Biochemist: How does this 94-residue minibinder sit on its target, SsrA-binding protein from Spirochaetales?

Target: MRSQEPIKIISQNRRAYFDYSVEENFECGIALQGSEVKSIKEGRVSFGDAFAEIKGQEVWLNNLHIAEYPHASMLNHDPDRPKKLLLHHQEIKRIERRVREKGYTLVPLRIYLKHGLVKLELGLCRGKKEYDKRADIKARDLDREVRREFRLKDW

Starting design: DEEGEDLEAMFRLIQIFNNGGGARERARAYADENLTLSQLRRVLRLFQEDLRSGVIEQEFPDEEERESFKAMLRRIIVFLRERIREREEEERRQ

Structural biologist: Its first helix lies against target Tyr17, while binder Asp50, Glu59, Phe60 and Phe69 surround target Arg14. Helix 5 reaches target Val146, Glu149 and Phe150. All structures and effects on binding here are computed predictions, not measurements.

Biochemist: The first round puts leucine in place of Arg74, which touches target Val146 and Phe150, and lysine in place of Arg81, which pairs with target Glu149. Is that favourable?

Structural biologist: Neutral, by prediction, so neither is kept. The binder shifts and Leu74 loses target Phe150, but lysine preserves the salt bridge.

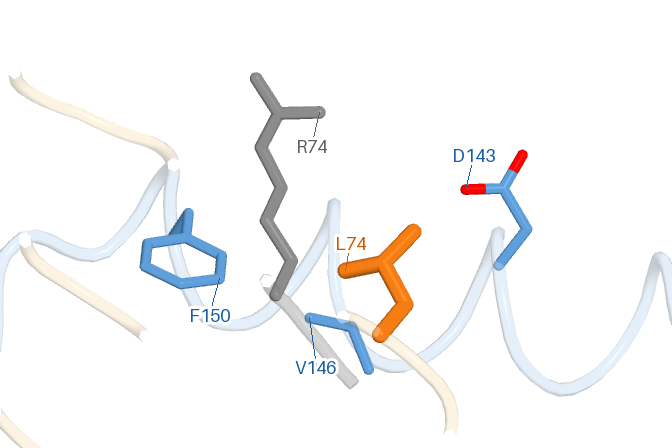
Leucine in place of Arg74 near target Val146 and Phe150, with the old side chain gray, the new orange and the target blue. Throughout, dashed lines are the polar contacts of just the one model drawn; only those that persist from model to model count as bonds in the text.

Biochemist: Asn18 hydrogen-bonds to target Lys128 and the backbone of Tyr17 and Phe18; Ile84 has no steady contact. Where does affinity move with serine in place of Asn18 and valine in place of Ile84?

Structural biologist: Predicted affinity stays put, and so does the design. Ser18 only grazes the target, suggesting those bonds are dispensable.

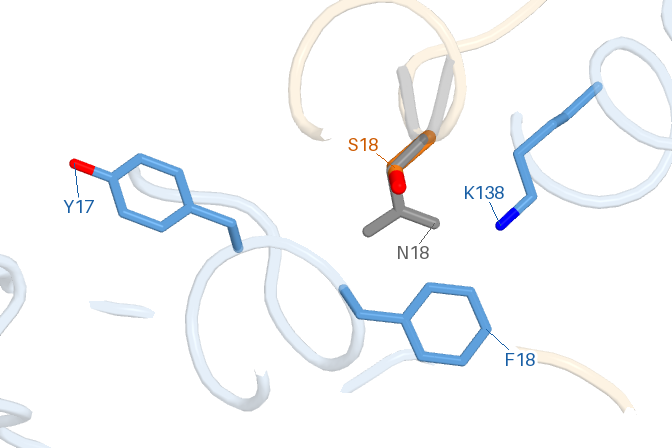
Serine in place of Asn18, overlaid near target Tyr17 and Phe18.

Biochemist: Glu59 salt-bridges target Arg14, and loop residue Phe60 rests against target Arg14, Arg15 and Phe18. Would lysine in place of Glu59 with tryptophan in place of Phe60 be preferred?

Structural biologist: No, the start is predicted to bind far better. The variant cannot be placed reliably, perhaps through charge repulsion, crowding or both.

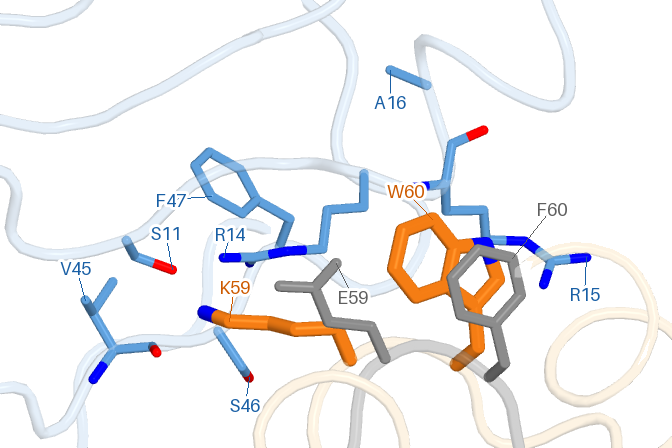
Lysine in place of Glu59 and tryptophan in place of Phe60, overlaid on the earlier pose near target Arg14 and Arg15.

Biochemist: Does glutamate in place of Asn18, that partner of the target backbone, hurt or help?

Structural biologist: It hurts predicted binding, leaving no dependable pose. Since serine is tolerated, the added charge or length may be responsible.

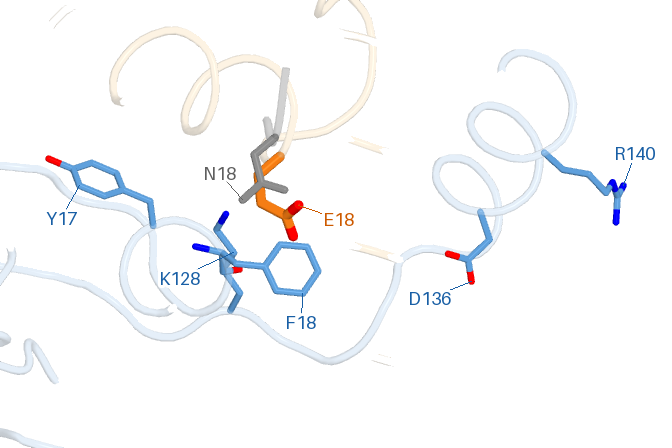
Glutamate in place of Asn18 near target Tyr17, Phe18 and Lys128.

Biochemist: Met72 touches target Phe18, and Arg81 pairs with target Glu149. Is binding weaker or stronger with leucine in place of Met72 and lysine in place of Arg81?

Structural biologist: Stronger, the prediction says, making this the best design so far. Leu72 only brushes target Phe18 and Lys81 has no steady partner, so the contacts don't explain it.

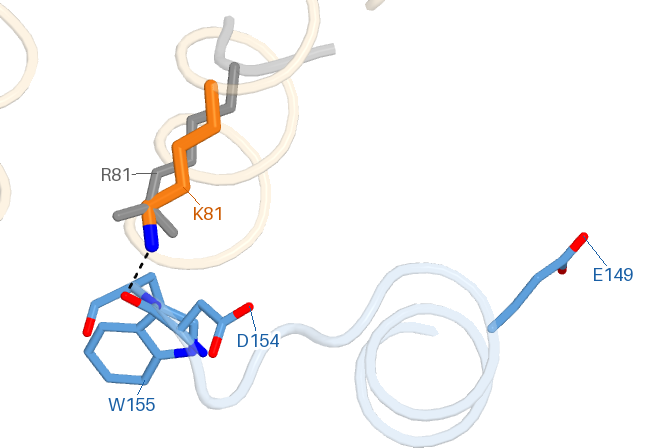
Lysine in place of Arg81 near target Glu149.

Biochemist: Val78 now grazes target Phe150. Is binding impaired by leucine in place of Val78, with arginine in place of the unpartnered Lys81?

Structural biologist: No, predicted binding is preserved, though neither swap is kept. In a shifted pose, Leu78 meets target Leu142 and Val146, and Arg81 meets target Phe150, without net benefit.

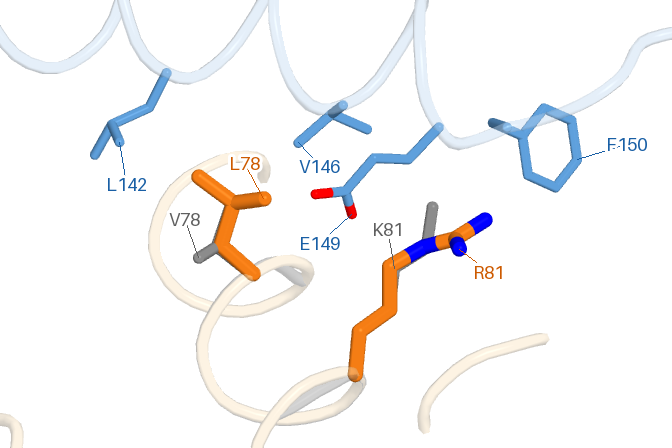
Leucine in place of Val78 and arginine in place of Lys81, overlaid near target Val146 and Phe150.

Biochemist: Glu59, in helix 4, holds target Arg14 by both backbone and side chain. Is tyrosine in place of Glu59 favourable?

Structural biologist: No, it is predicted to be strongly unfavourable. No trustworthy pose emerges; a bulky ring probably fits this polar site poorly.

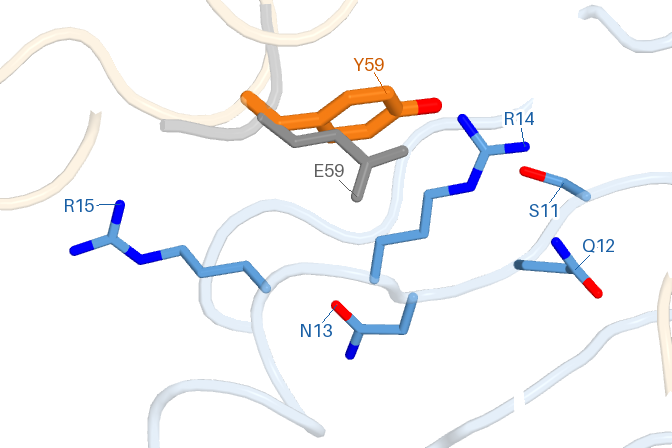
Tyrosine in place of Glu59 near target Gln12 and Arg14.

Biochemist: Phe11 lies against target Gln12, Arg14 and Tyr17; Leu51 now lacks a steady contact. Which way does affinity go with serine in place of Phe11 and tryptophan in place of Leu51?

Structural biologist: Downward, as computed. Ser11 retains only target Tyr17, Trp51 finds target Trp155, and binder Phe60 and Phe69 leave target Arg14. That loosening may be the cost, from either swap.

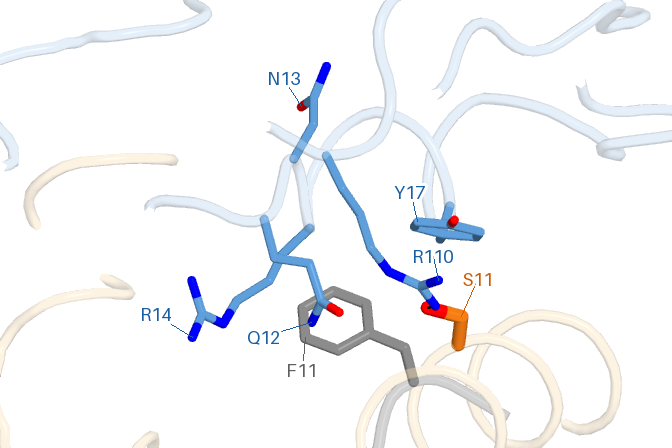
Serine in place of Phe11 near target Gln12, Arg14 and Tyr17.

Biochemist: Would glutamine in place of Glu59, the salt-bridge partner of target Arg14, be preferred?

Structural biologist: Yes, it is predicted to bind better and is carried forward. Gln59 gives up the salt bridge but hydrogen-bonds to the target backbone at both Gln12 and Arg14. An amide can donate as well as accept hydrogen bonds, which may matter more here than charge.

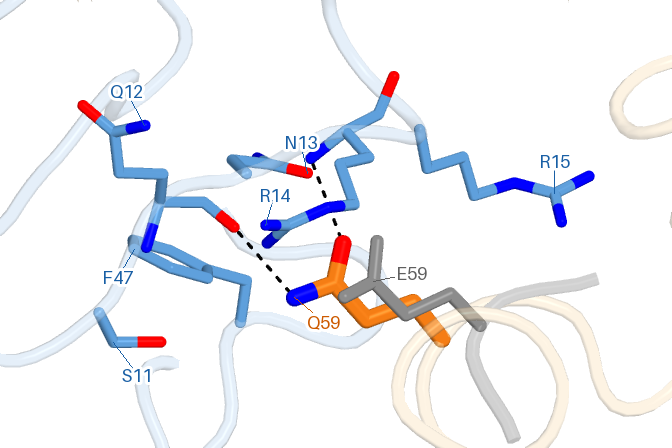
Glutamine in place of Glu59 near target Gln12 and Arg14.

Biochemist: Asp1 skims target Ile7, and Phe11 still covers target Gln12, Arg14 and Tyr17. Do serine in place of Asp1 and glycine in place of Phe11 help or hurt?

Structural biologist: Neither, by prediction, so both are dropped. Ser1 meets target Pro6, and Gly11 hardly touches anything. The binder shifts and gains contacts with target Val22 and Phe150, possibly offsetting the lost ring.

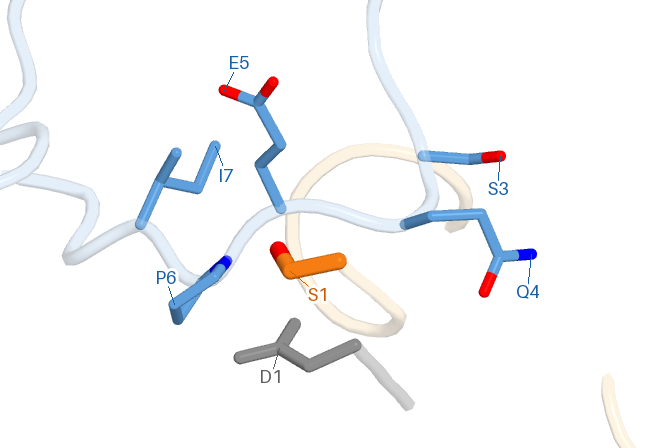
Serine in place of Asp1 near target Pro6 and Ile7.

Biochemist: Phe60 sits against target Arg14, Arg15 and Phe18, and Ile77 against target Trp155. Is binding stronger or weaker with tyrosine in place of Phe60 and methionine in place of Ile77?

Structural biologist: Much weaker is the expectation, with no reliable pose. The added hydroxyl may not fit, though Met77 could contribute.

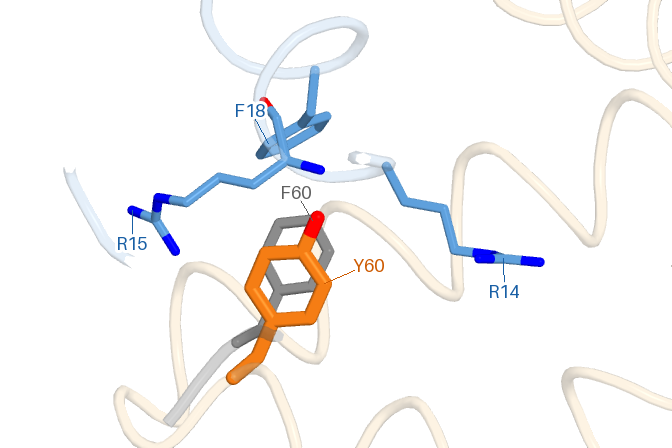
Tyrosine in place of Phe60, overlaid on the earlier pose near target Arg14, Arg15 and Phe18.

Biochemist: Glu8 has no steady partner, while Arg24 in helix 2 pairs with target Glu145. Do lysine in place of Glu8 and valine in place of Arg24 impair binding?

Structural biologist: Not at all; predicted binding is enhanced, and both join the best design so far. Val24 nestles against target Lys138 and Leu142, and the backbone of binder Gly22 bonds to target Asp136. A compact nonpolar residue may suit that patch, although neither swap is isolated.

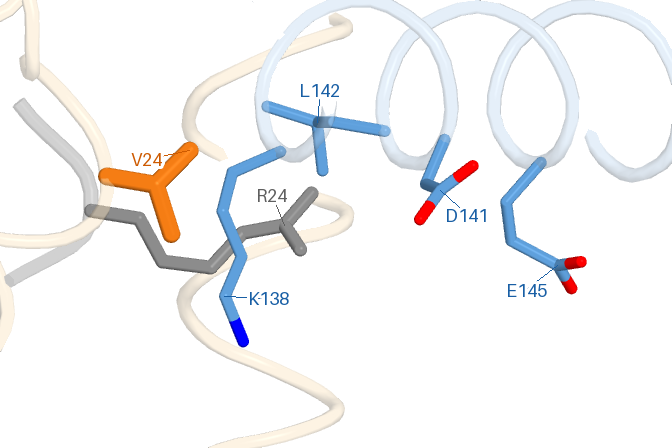
Valine in place of Arg24 near target Lys138, Leu142 and Glu145.

Biochemist: Val78 now contacts target Leu142 and Val146. Is leucine in place of Val78 favourable alongside tyrosine in place of Phe60, the ring on target Arg14, Arg15 and Phe18?

Structural biologist: No, the prediction is highly unfavourable, and the pose uncertain. Leu78 is tolerated in an earlier pairing, so suspicion falls on tyrosine.

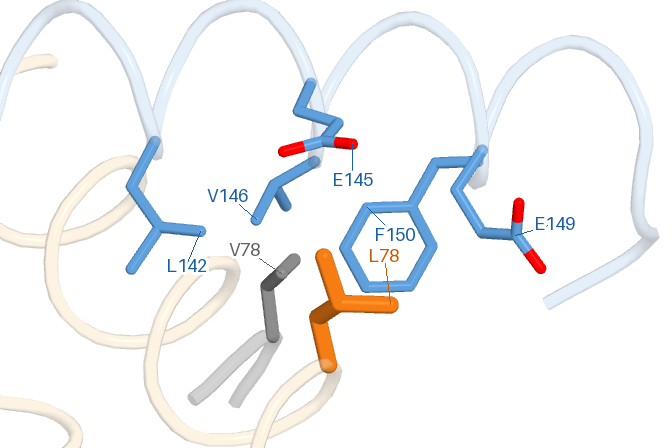
Leucine in place of Val78 near target Leu142 and Val146.

Biochemist: Where does affinity move with histidine in place of Phe11, which lies on target Gln12, Arg14 and Tyr17?

Structural biologist: Sharply downward, as modelled. His11 hydrogen-bonds to target Gln12 and Tyr17 but leaves Arg14, and binder Asn18 loses its bond to target Tyr17. The glycine variant tolerates similar losses, so burying a polar ring may be the trouble.

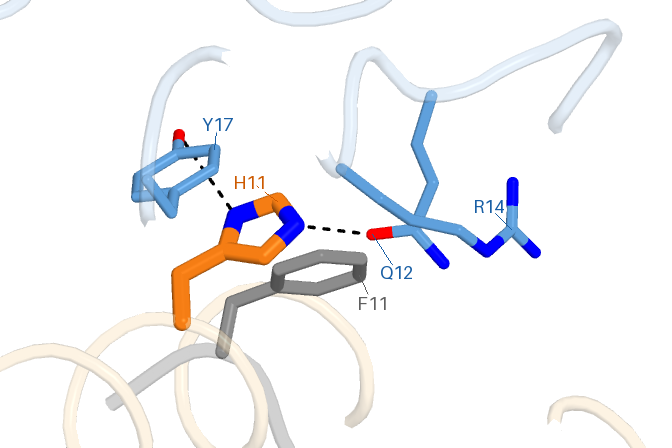
Histidine in place of Phe11 near target Gln12, Arg14 and Tyr17.

Biochemist: Would alanine in place of Glu3 and isoleucine in place of Gly4 be preferred? Neither original steadily touches the target.

Structural biologist: No, the best design so far is predicted to bind far better. Ile4 reaches target Ile7, but the binder shifts, pulling Gly22 and Val24 off target Asp136, Lys138 and Leu142, apparently a poor trade.

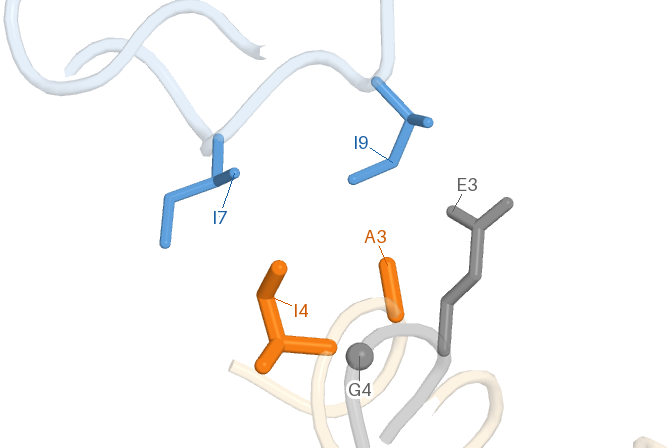
Alanine in place of Glu3 and isoleucine in place of Gly4 near target Ile7 and Ile9.

Biochemist: Loop residue Gly21 brushes target Tyr131 and Asp136; Arg74 lies along target Val146, Phe150 and Leu152. Do alanine in place of Gly21 and glutamate in place of Arg74 hurt or help?

Structural biologist: They hurt predicted binding. Neither new residue holds a contact, and the shifted binder loses its bond to target Asp136. Reduced loop flexibility or lost arginine packing could be responsible.

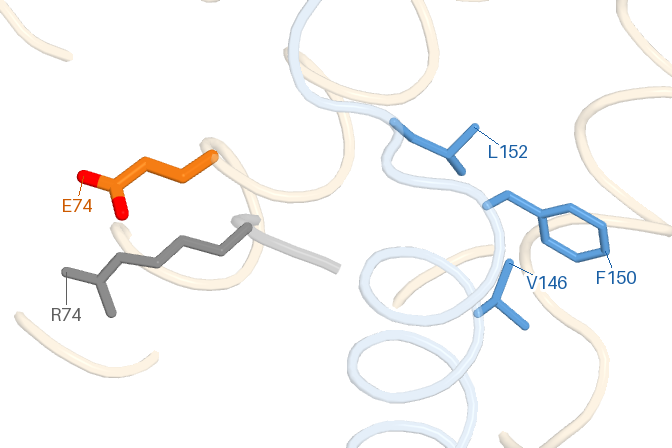
Glutamate in place of Arg74 near target Val146, Phe150 and Leu152.

Biochemist: Leu72 grazes target Phe18, which binder Phe60 contacts along with target Arg14 and Arg15. Is binding weaker or stronger with tyrosine in place of Phe60 and phenylalanine in place of Leu72?

Structural biologist: Far weaker, by prediction, with no credible pose. Tyr60 fares badly with three different companions, making it the likely cause.

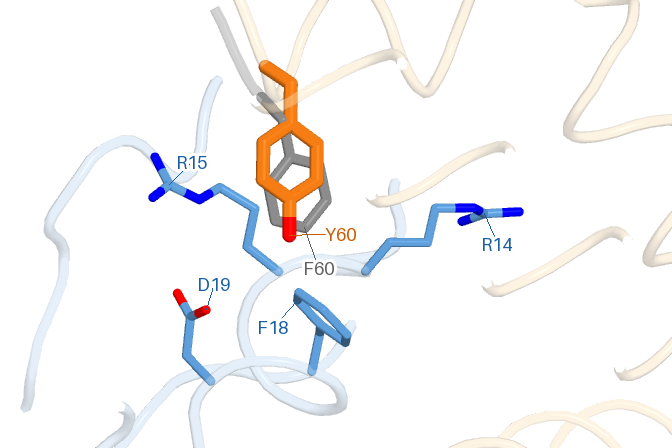
Tyrosine in place of Phe60 near target Arg14, Arg15 and Phe18.

Biochemist: Is binding impaired by tryptophan in place of Phe60 at that same site, with serine in place of Val24, which touches target Lys138 and Leu142?

Structural biologist: Yes, severely, in the prediction. Trp60 keeps the old ring's partners, while Ser24 scarcely reaches target Leu142. Either lost nonpolar packing or the larger ring could account for it.

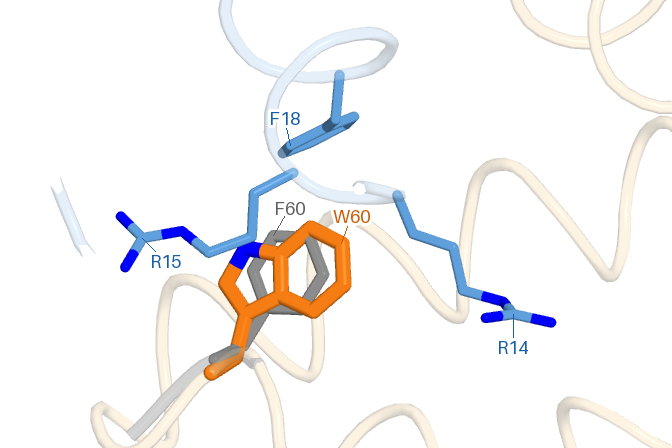
Tryptophan in place of Phe60 near target Arg14, Arg15 and Phe18.

Biochemist: Which design comes out best overall?

Structural biologist: The one carrying Lys8, Val24, Gln59, Leu72 and Lys81. It has a confidently modelled interface and is predicted to bind far better than the start.

Final design: DEEGEDLKAMFRLIQIFNNGGGAVERARAYADENLTLSQLRRVLRLFQEDLRSGVIEQQFPDEEERESFKALLRRIIVFLKERIREREEEERRQ

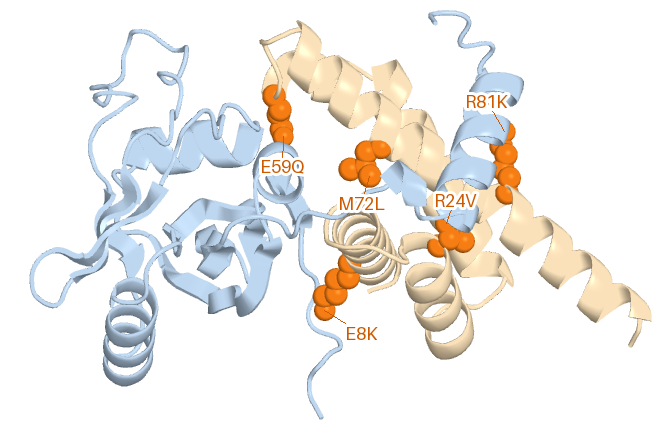
The final complex, with the target pale blue, the binder pale orange and the changed side chains as orange spheres.

Biochemist: What does this target want from a binder?

Structural biologist: The predictions favor phenylalanines at binder positions 60 and 69 against target Arg14 and Phe18, with binder Asp50 and Glu65 pairing with target Arg14 and Arg15. The clearest single gain is a neutral amide at 59 that bonds to the target backbone. Binder Phe11 suits target Tyr17, though it is not always essential.

Along the target helix from Lys138 to Phe150, they favor a compact nonpolar residue at binder position 24, packing from Arg74 and Val78, and a positive side chain at 81 facing target Glu149. Support for Val24, Lys81, Leu72 and Lys8 comes only from paired swaps.

They argue against tyrosine at 59, histidine at 11, glutamate at 18, probably any larger ring at 60, and swaps that pull binder Gly22 and Val24 from their partners.